Side-chain swaps in a minibinder against a TetR-type protein

The target was a bacterial HTH tetR-type domain-containing protein.

Target sequence: MNKRGKATRGLIKEKACLMFAEKGFKEVTMKDICEITGLSRGGLYCHYSSTSEIFKEITEDMMSCQDEEFQSKMDLGLPAVDILDDVLRRYKNEMIDSGHSLSMAIYEYYSIKENTIGENALYEQYLLSYASWKRLIQYGIDRGEFNQIDIPAVFDLIIFSYQGVRMYSKLMPVDQEVPGRMLKEIRKLFVRQEG

Starting binder: GSPSDKEGVKAMTAYFKDLEKQKKELSDAQKALMQRIIALRADPNRNSPENQRQLKEAQDAKAKVDVKLDAVEKAMEFNFHAGSFAKAMDE

A model of the two together, with the target as the first chain:
């Protein structure tokens, strides 16, 4: 893939992404994307045959940008508790959705049966997140910093609490204290209350 | 595409390259401050007034880095796929 073709596909994805974030998945058409990109119909269709293809590639790009933050901090020998506290602080800040994310478009895309056939990027992201969290939790257990916990169960609590708040924050008002309150209880599973 | 599309792509590419650069710098600073805090906590003189001052200074510096890093991460969430585009333009 040459540099010019990558730039054009990047522009298409960038503009489509903004539109998907604003309108959701179902209301965006190839005509809309032609208009926002300024491309001719032929110019757009030489790169993508459908909005589904564009959105699928956007979700694949999301996966390729996955952060390895846990591993780099563990490689430095940092305390597991400090790594945990930094990620929980980040989650607290992210859990109430900005209103500009792809969350609703992702939900709409995967609510269509045809889009659930084959590989599912949400499931792949879940598996990658599990692997990362398992490594951190095991690291903390091995160092004597974390309690002996049920790794899959605690991971599911973290991830679905995070995603549940993000999803519902787009649908109803969510008190600013909810993320901190939830994450405080989850943290108790990792470490003893008494210093 | 049009000349305005090319100028818009260049501006967007520069913006996301700057965000990724800021993220890397802030992440490196955060890790260095975490290591410094650990060293200060492990010091045999950790309860001395001077050690407590240095520890508070490092913790305050980390808190400032954390705020900036969180803001950069939030901005990257808003523009999720522009980062992939910026990497392609870097070649």
């Amino acid at each position: 893939m040459n540099k010019r073709g990558k730039a054009t596909r990047g522009l298409i994805k960038e503009k489509a992404c903004l539109m998907f974030a604003e309108k959701g998945f179902k209301e965006v058409t190839m005509k809309d994307i032609c208009e926002i990109t300024g491309l001719s119909r032929g110019g757009l269709y030489c790169h993508y045959s459908s909005t589904s293809e564009i959105f699928k590639e956007i979700t694949e790009d999301m996966m390729s940008c996955q952060d390895e933050e846990f591993q780099s901090k563990m490689d430095l020998g940092l305390p597991a508790v400090d790594i945990l506290d930094d990620v929980l602080r980040r989650y607290k800040n992210e859990m109430i959705d900005s209103g500009h994310s792809l969350s609703m478009a992702i939900y709409e895309y995967y609510s269509i049966k045809e889009n659930t056939i084959g590989e599912n990027a949400l499931y792949e992201q879940y598996l990658l997140s599990y692997a990362s969290w398992k490594r951190l939790i095991q690291y903390g257990i091995d160092r004597g910093e974390f309690n002996q916990i049920d790794i899959p169960a605690v991971f599911d609590l973290i991830i679905f609490s995070y995603q549940g708040v993000r999803m519902y924050s787009k649908l109803m008002p969510v008190d600013q204290e909810v993320p901190g309150r939830m994450l405080k209880e989850i943290r108790k599973l990792f470490v003893r209350q008494e210093g | 595409g049009s000349p305005s599309d090319k100028e818009g792509v260049k501006a967007m590419t520069a913006y996301f390259k700057d965000l990724e650069k800021q993220k890397k710098e802030l992440s490196d600073a955060q890790k260095a401050l975490m290591q410094r805090i650990i060293a200060l906590r492990a010091d045999p003189n950790r309860n001395s007034p001077e050690n407590q001052r240095q520890l508070k200074e490092a913790q305050d510096a980390k808190a400032k880095v954390d705020v900036k890093l969180d803001a950069v991460e939030k901005a990257m969430e808003f523009n999720f796929h522009a980062g992939s585009f910026a990497k392609a333009m870097d070649e």

All structures and outcomes here were computed, not measured, and real binding may differ.

D70Q came out worse in the prediction than the starting design, which stayed the baseline. On binder helix 2, D70 had formed a salt bridge with target R89. Glutamine can hydrogen bond but has no charge, and the mutant could not be placed reliably, suggesting that the charge mattered.

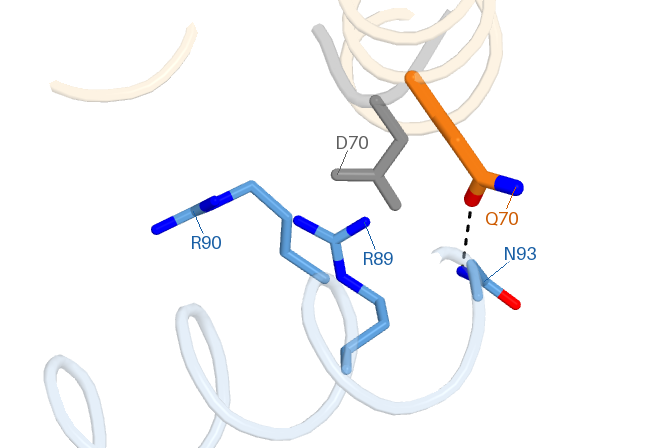
D70Q near target R89, R90 and N93, with the old side chain gray, the new one orange and target residues blue. Each close-up shows one of several predicted models, with close polar atoms joined by dashes; only those that persist from model to model count as bonds in the text.

The G8R/E77R mutant was expected to keep roughly the baseline's affinity and was set aside. On helix 1, R8 lay against target G38, where glycine had made no stable contact. On helix 2, position 77 traded a salt bridge with target R166 for one with target E94. Binder F78 and F85 also reached target M62, with no net benefit.

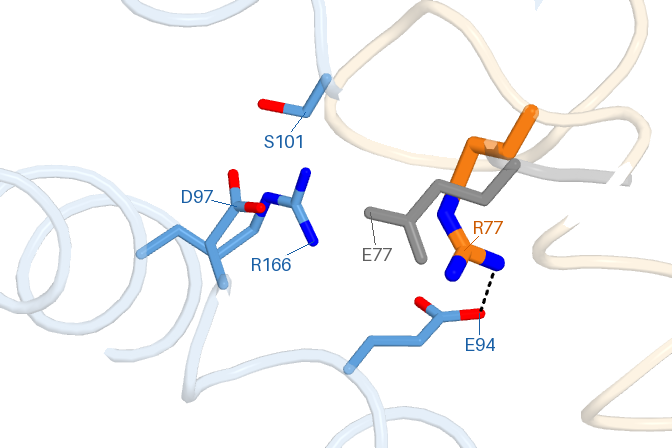
E77R with target E94, D97, S101 and R166.

Next came K62N/F78N, which diminished predicted binding. On helix 2, K62 had paired with target D86 despite the nearby positive charge of target R89, while F78 only grazed target H100. The mutant's binding position was uncertain. Losing the salt bridge was a plausible cause, but neither swap was tested alone.

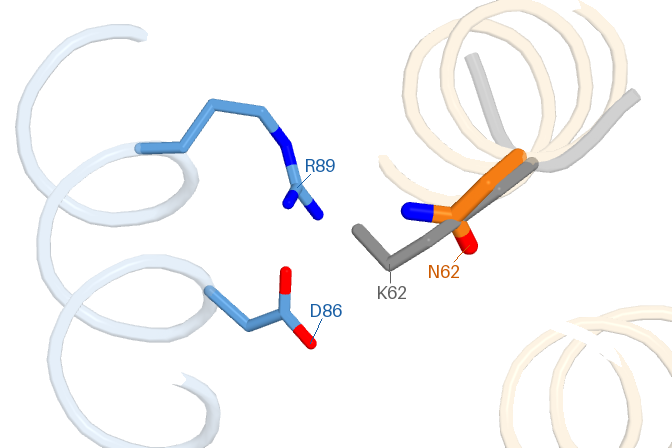
K62N overlaid on the earlier design's pose, with target D86 and R89.

Bearing F85L, the binder was modelled to bind about as strongly as before, so the swap was not kept. The binder shifted on the target, but neither side chain at this helix 2 position held a consistent contact.

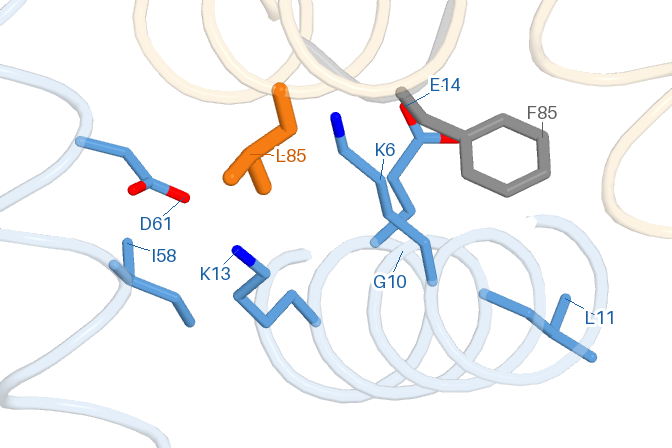
F85L with target K6, G10, L11, K13, E14, I58 and D61.

With E77R tried alone, predicted binding rose, and this mutant became the baseline. Binder E77 had bridged to target R166 but sat close to the negative target D97. Arginine paired with target E94 instead, apparently a better arrangement even with target R90 nearby. As the binder shifted, its F78 settled against target L18 and A21 and its I38 against target D82. Binder E73 also escaped the like charge of target E94, although binder M34 and K74 each lost a contact. The earlier tie suggested that G8R had offset this benefit.

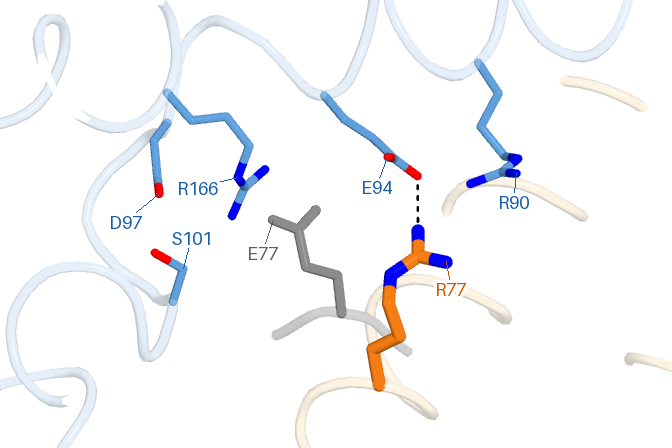
E77R with target R90, E94, D97, S101 and R166.

For D5P, the computed call was no real difference, leaving the baseline unchanged. Near the start of helix 1, D5 had rested on target L39, whereas proline only brushed target L11, T37, G38 and L39. The binder moved, bringing its K87 onto target C65. Helices often tolerate proline in their first turn, which may explain the tie.

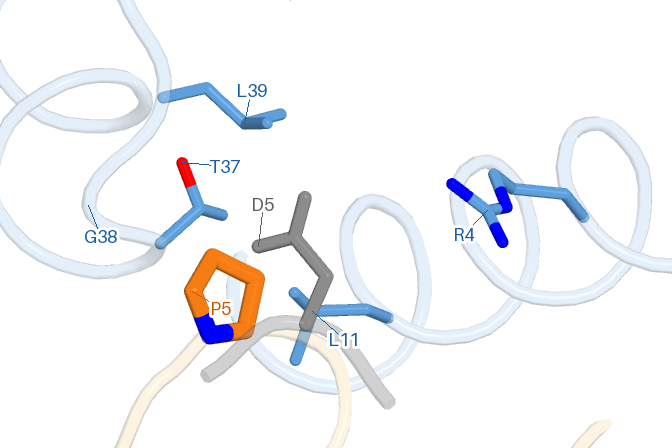
D5P with target R4, L11, T37, G38 and L39.

The D70T mutant was predicted to lose a great deal of affinity. In this baseline, binder D70 both bridged to target R89 and hydrogen bonded to target N93. With threonine, no dependable complex emerged. Both neutral replacements had now fared badly, pointing to a need for the carboxylate, and threonine's poor fit in helices may have added to the cost.

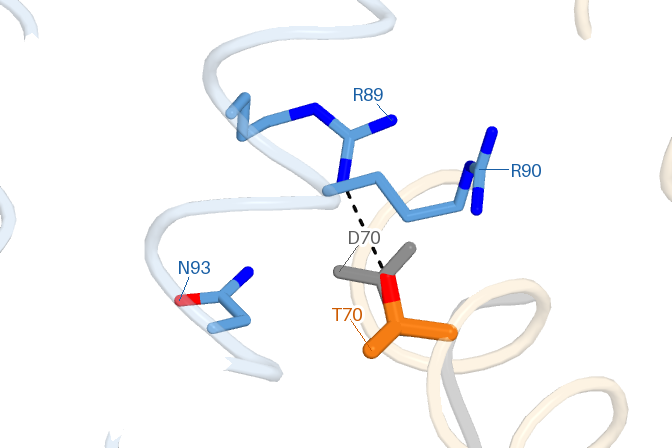
D70T with target R89, R90 and N93.

When Q30D was examined, modelled binding weakened. On helix 1, the neutral Q30 had hydrogen bonded to both K73 and D86 of the target. Aspartate made a salt bridge with the lysine but put a negative charge beside the acid, which probably outweighed the gain. The binder also shifted, pulling its F78 off target L18 and its H81 off target K13 and I58.

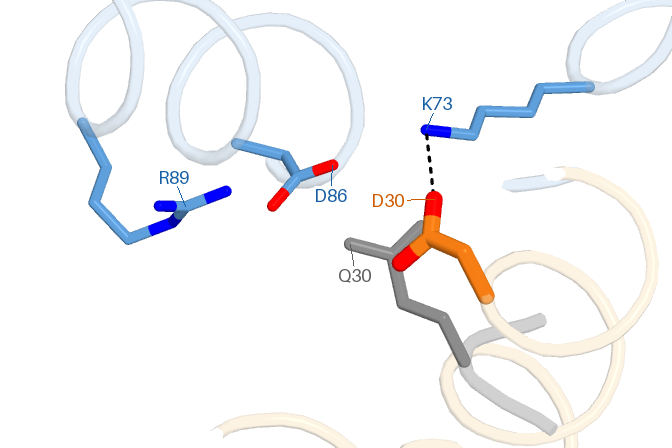
Q30D with target K73, D86 and R89.

Carrying K31L, the binder was expected to bind less strongly. The long lysine on helix 1 had lain across target K73 and L76, while leucine kept only L76, perhaps for lack of reach. In the altered pose, binder F80 met target I106 and L122, but binder V9 and H81 lost packing, and binder E73 again approached the like-charged target E94.

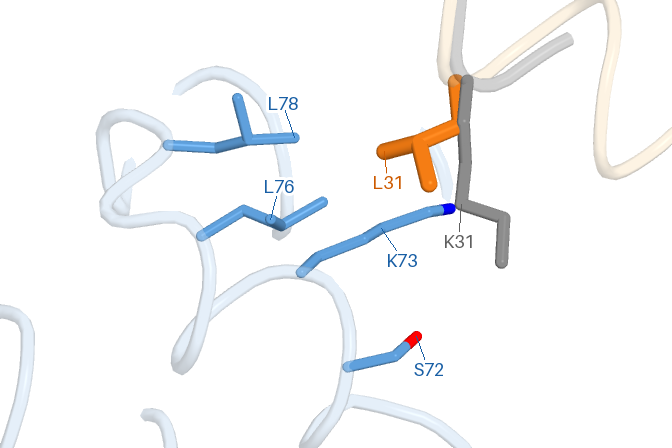
K31L with target S72, K73, L76 and L78.

F85L was tried again, now alongside E77R, and computed binding rose, making this the new baseline. Binder F85 had leaned on target K6, whereas leucine found no lasting partner, and binder M89 came off target K3. These contacts did not explain the gain, but the same swap had ranked differently in two backgrounds.

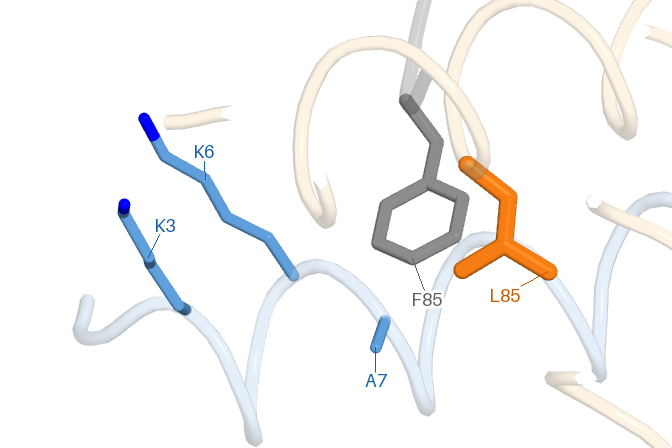
F85L with target K3, K6 and A7.

F80K was called far worse by the prediction. The ring of F80, on helix 2, had covered target D61, M62 and C65, and the lysine mutant had no well-defined placement. Although lysine might have paired with the acid, a charge was probably unwelcome against the nonpolar methionine and cysteine.

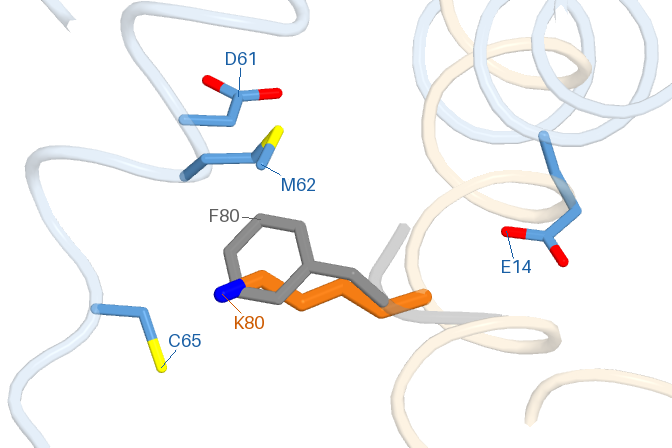
F80K overlaid on the earlier design's pose, with target E14, D61, M62 and C65.

The Q30W/D66A mutant was expected to lose affinity heavily. Binder Q30 had linked target K73 and D86, while D66 on helix 2 had packed against target R89 and formed a salt bridge with it, despite lying near target D86. No trustworthy pose remained. Tryptophan's bulk, the missing polar contacts or both could have been responsible.

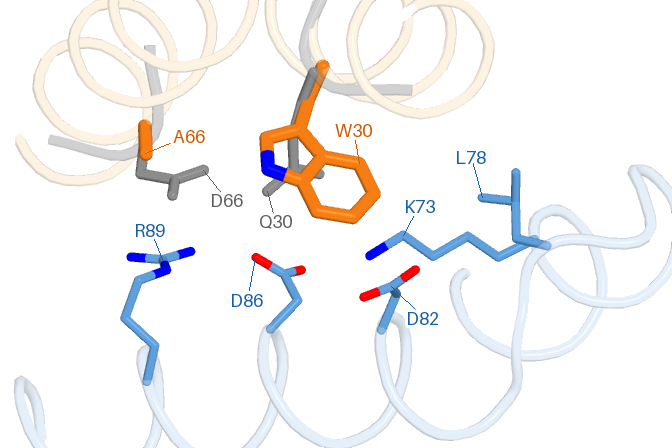
Q30W/D66A with target K73, L78, D82, D86 and R89.

A88W followed, and it reduced predicted binding. Neither alanine nor tryptophan, near the end of helix 2, engaged the target consistently. The distant binder I38 lost its packing on target D82, but the local contacts offered no explanation.

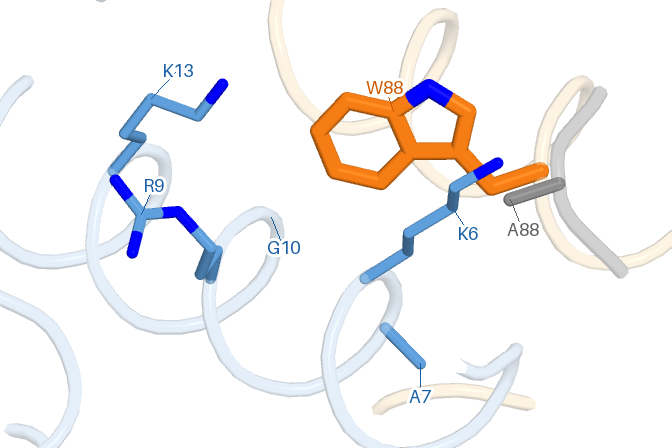
A88W with target K6, A7, R9, G10 and K13.

Bearing F16W/F80G, the binder was modelled to bind far more strongly, and both swaps entered the baseline. On helix 1, F16 had lacked a stable contact, but W16 packed against target C65. On helix 2, G80 only skimmed target D61, M62 and C65, which the phenylalanine had covered. Binder D5, D70 and F78 gained packing on target L11, R90 and L102, respectively. Removing one ring may have made room for a larger one from the other helix, though neither swap was isolated. That reading also fitted F80K, which had added a charge without supplying a replacement ring.

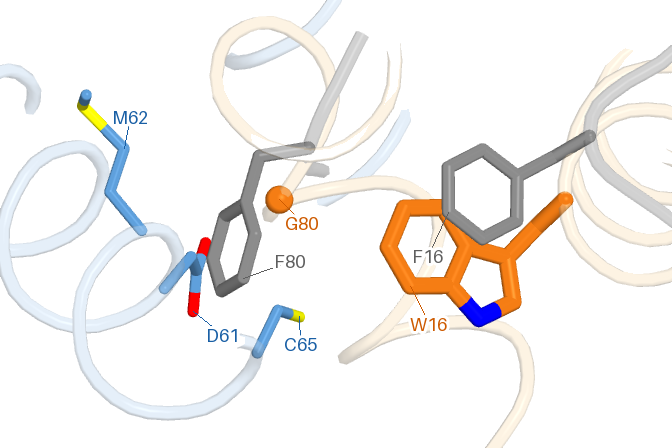
F16W/F80G with target D61, M62 and C65.

On trying M12H/Q35E, predicted binding dropped sharply. On helix 1, M12 had nestled against target G10, L11 and E14, while Q35 hardly reached target L76 and L78. The mutant could not be positioned with confidence. A stiffer, more polar histidine may have suited the methionine's site poorly, but a new charge near the target's leucines could also have contributed.

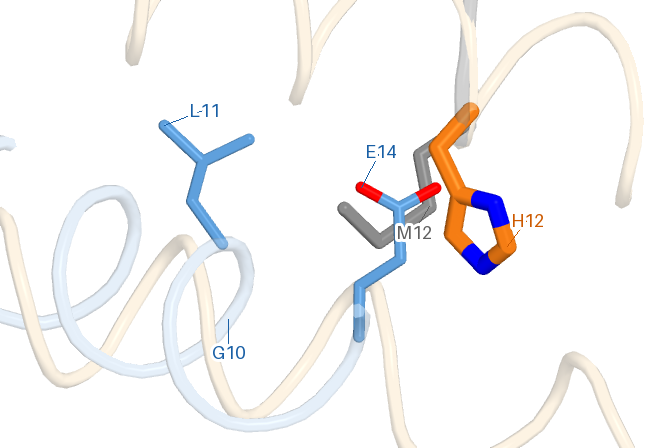
M12H overlaid on the earlier design's pose, with target G10, L11 and E14.

For K23R, the predicted verdict was about even, so lysine stayed. Both side chains reached from helix 1 to form a salt bridge with target D67, suggesting that charge counted for more than shape there.

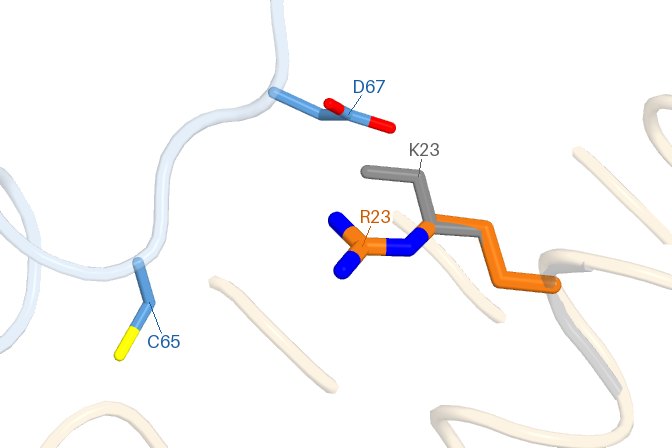
K23R with target C65 and D67.

The best design overall carried F16W/E77R/F80G/F85L. It had a confidently modelled interface and was predicted to bind far better than the start.

Final binder: GSPSDKEGVKAMTAYWKDLEKQKKELSDAQKALMQRIIALRADPNRNSPENQRQLKEAQDAKAKVDVKLDAVEKAMRFNGHAGSLAKAMDE

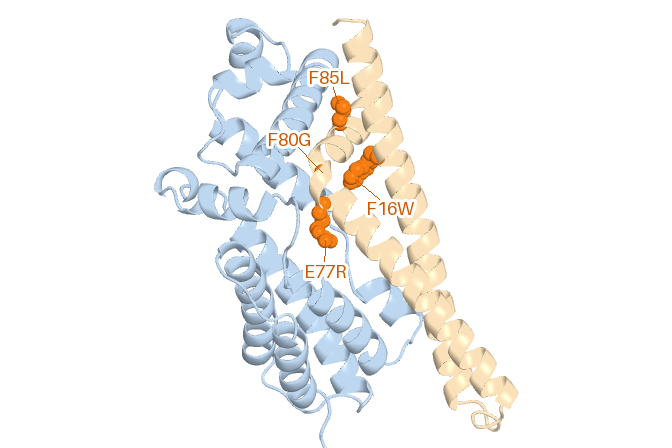
The whole final complex, with the target pale blue, the binder pale orange and side chains that differ from the start as orange spheres.

For this target, the predictions favored matched charges along both binder helices. The clearest cases were aspartate at binder position 70, facing target R89, and arginine at 77, facing target E94. Lysine or arginine served at 23, opposite target D67. The best design also paired binder R41, K62 and D66 with target D82, D86 and R89, respectively, though none was tested singly. Around target K73, a neutral glutamine at binder position 30 and a long lysine at 31 were preferred.

The favored packing put binder M12 on target G10, L11 and E14, binder F78 on target C17, L18, A21 and L102, and binder W16 on target C65, accompanied by glycine at 80. Leucine at binder position 85 helped once R77 was present. The predictions argued against neutralizing binder D70 and against aspartate at 30, leucine at 31, lysine at 80 or tryptophan at 88. They also disfavored the paired swaps K62N/F78N, Q30W/D66A and M12H/Q35E, each of which replaced at least one established interface residue.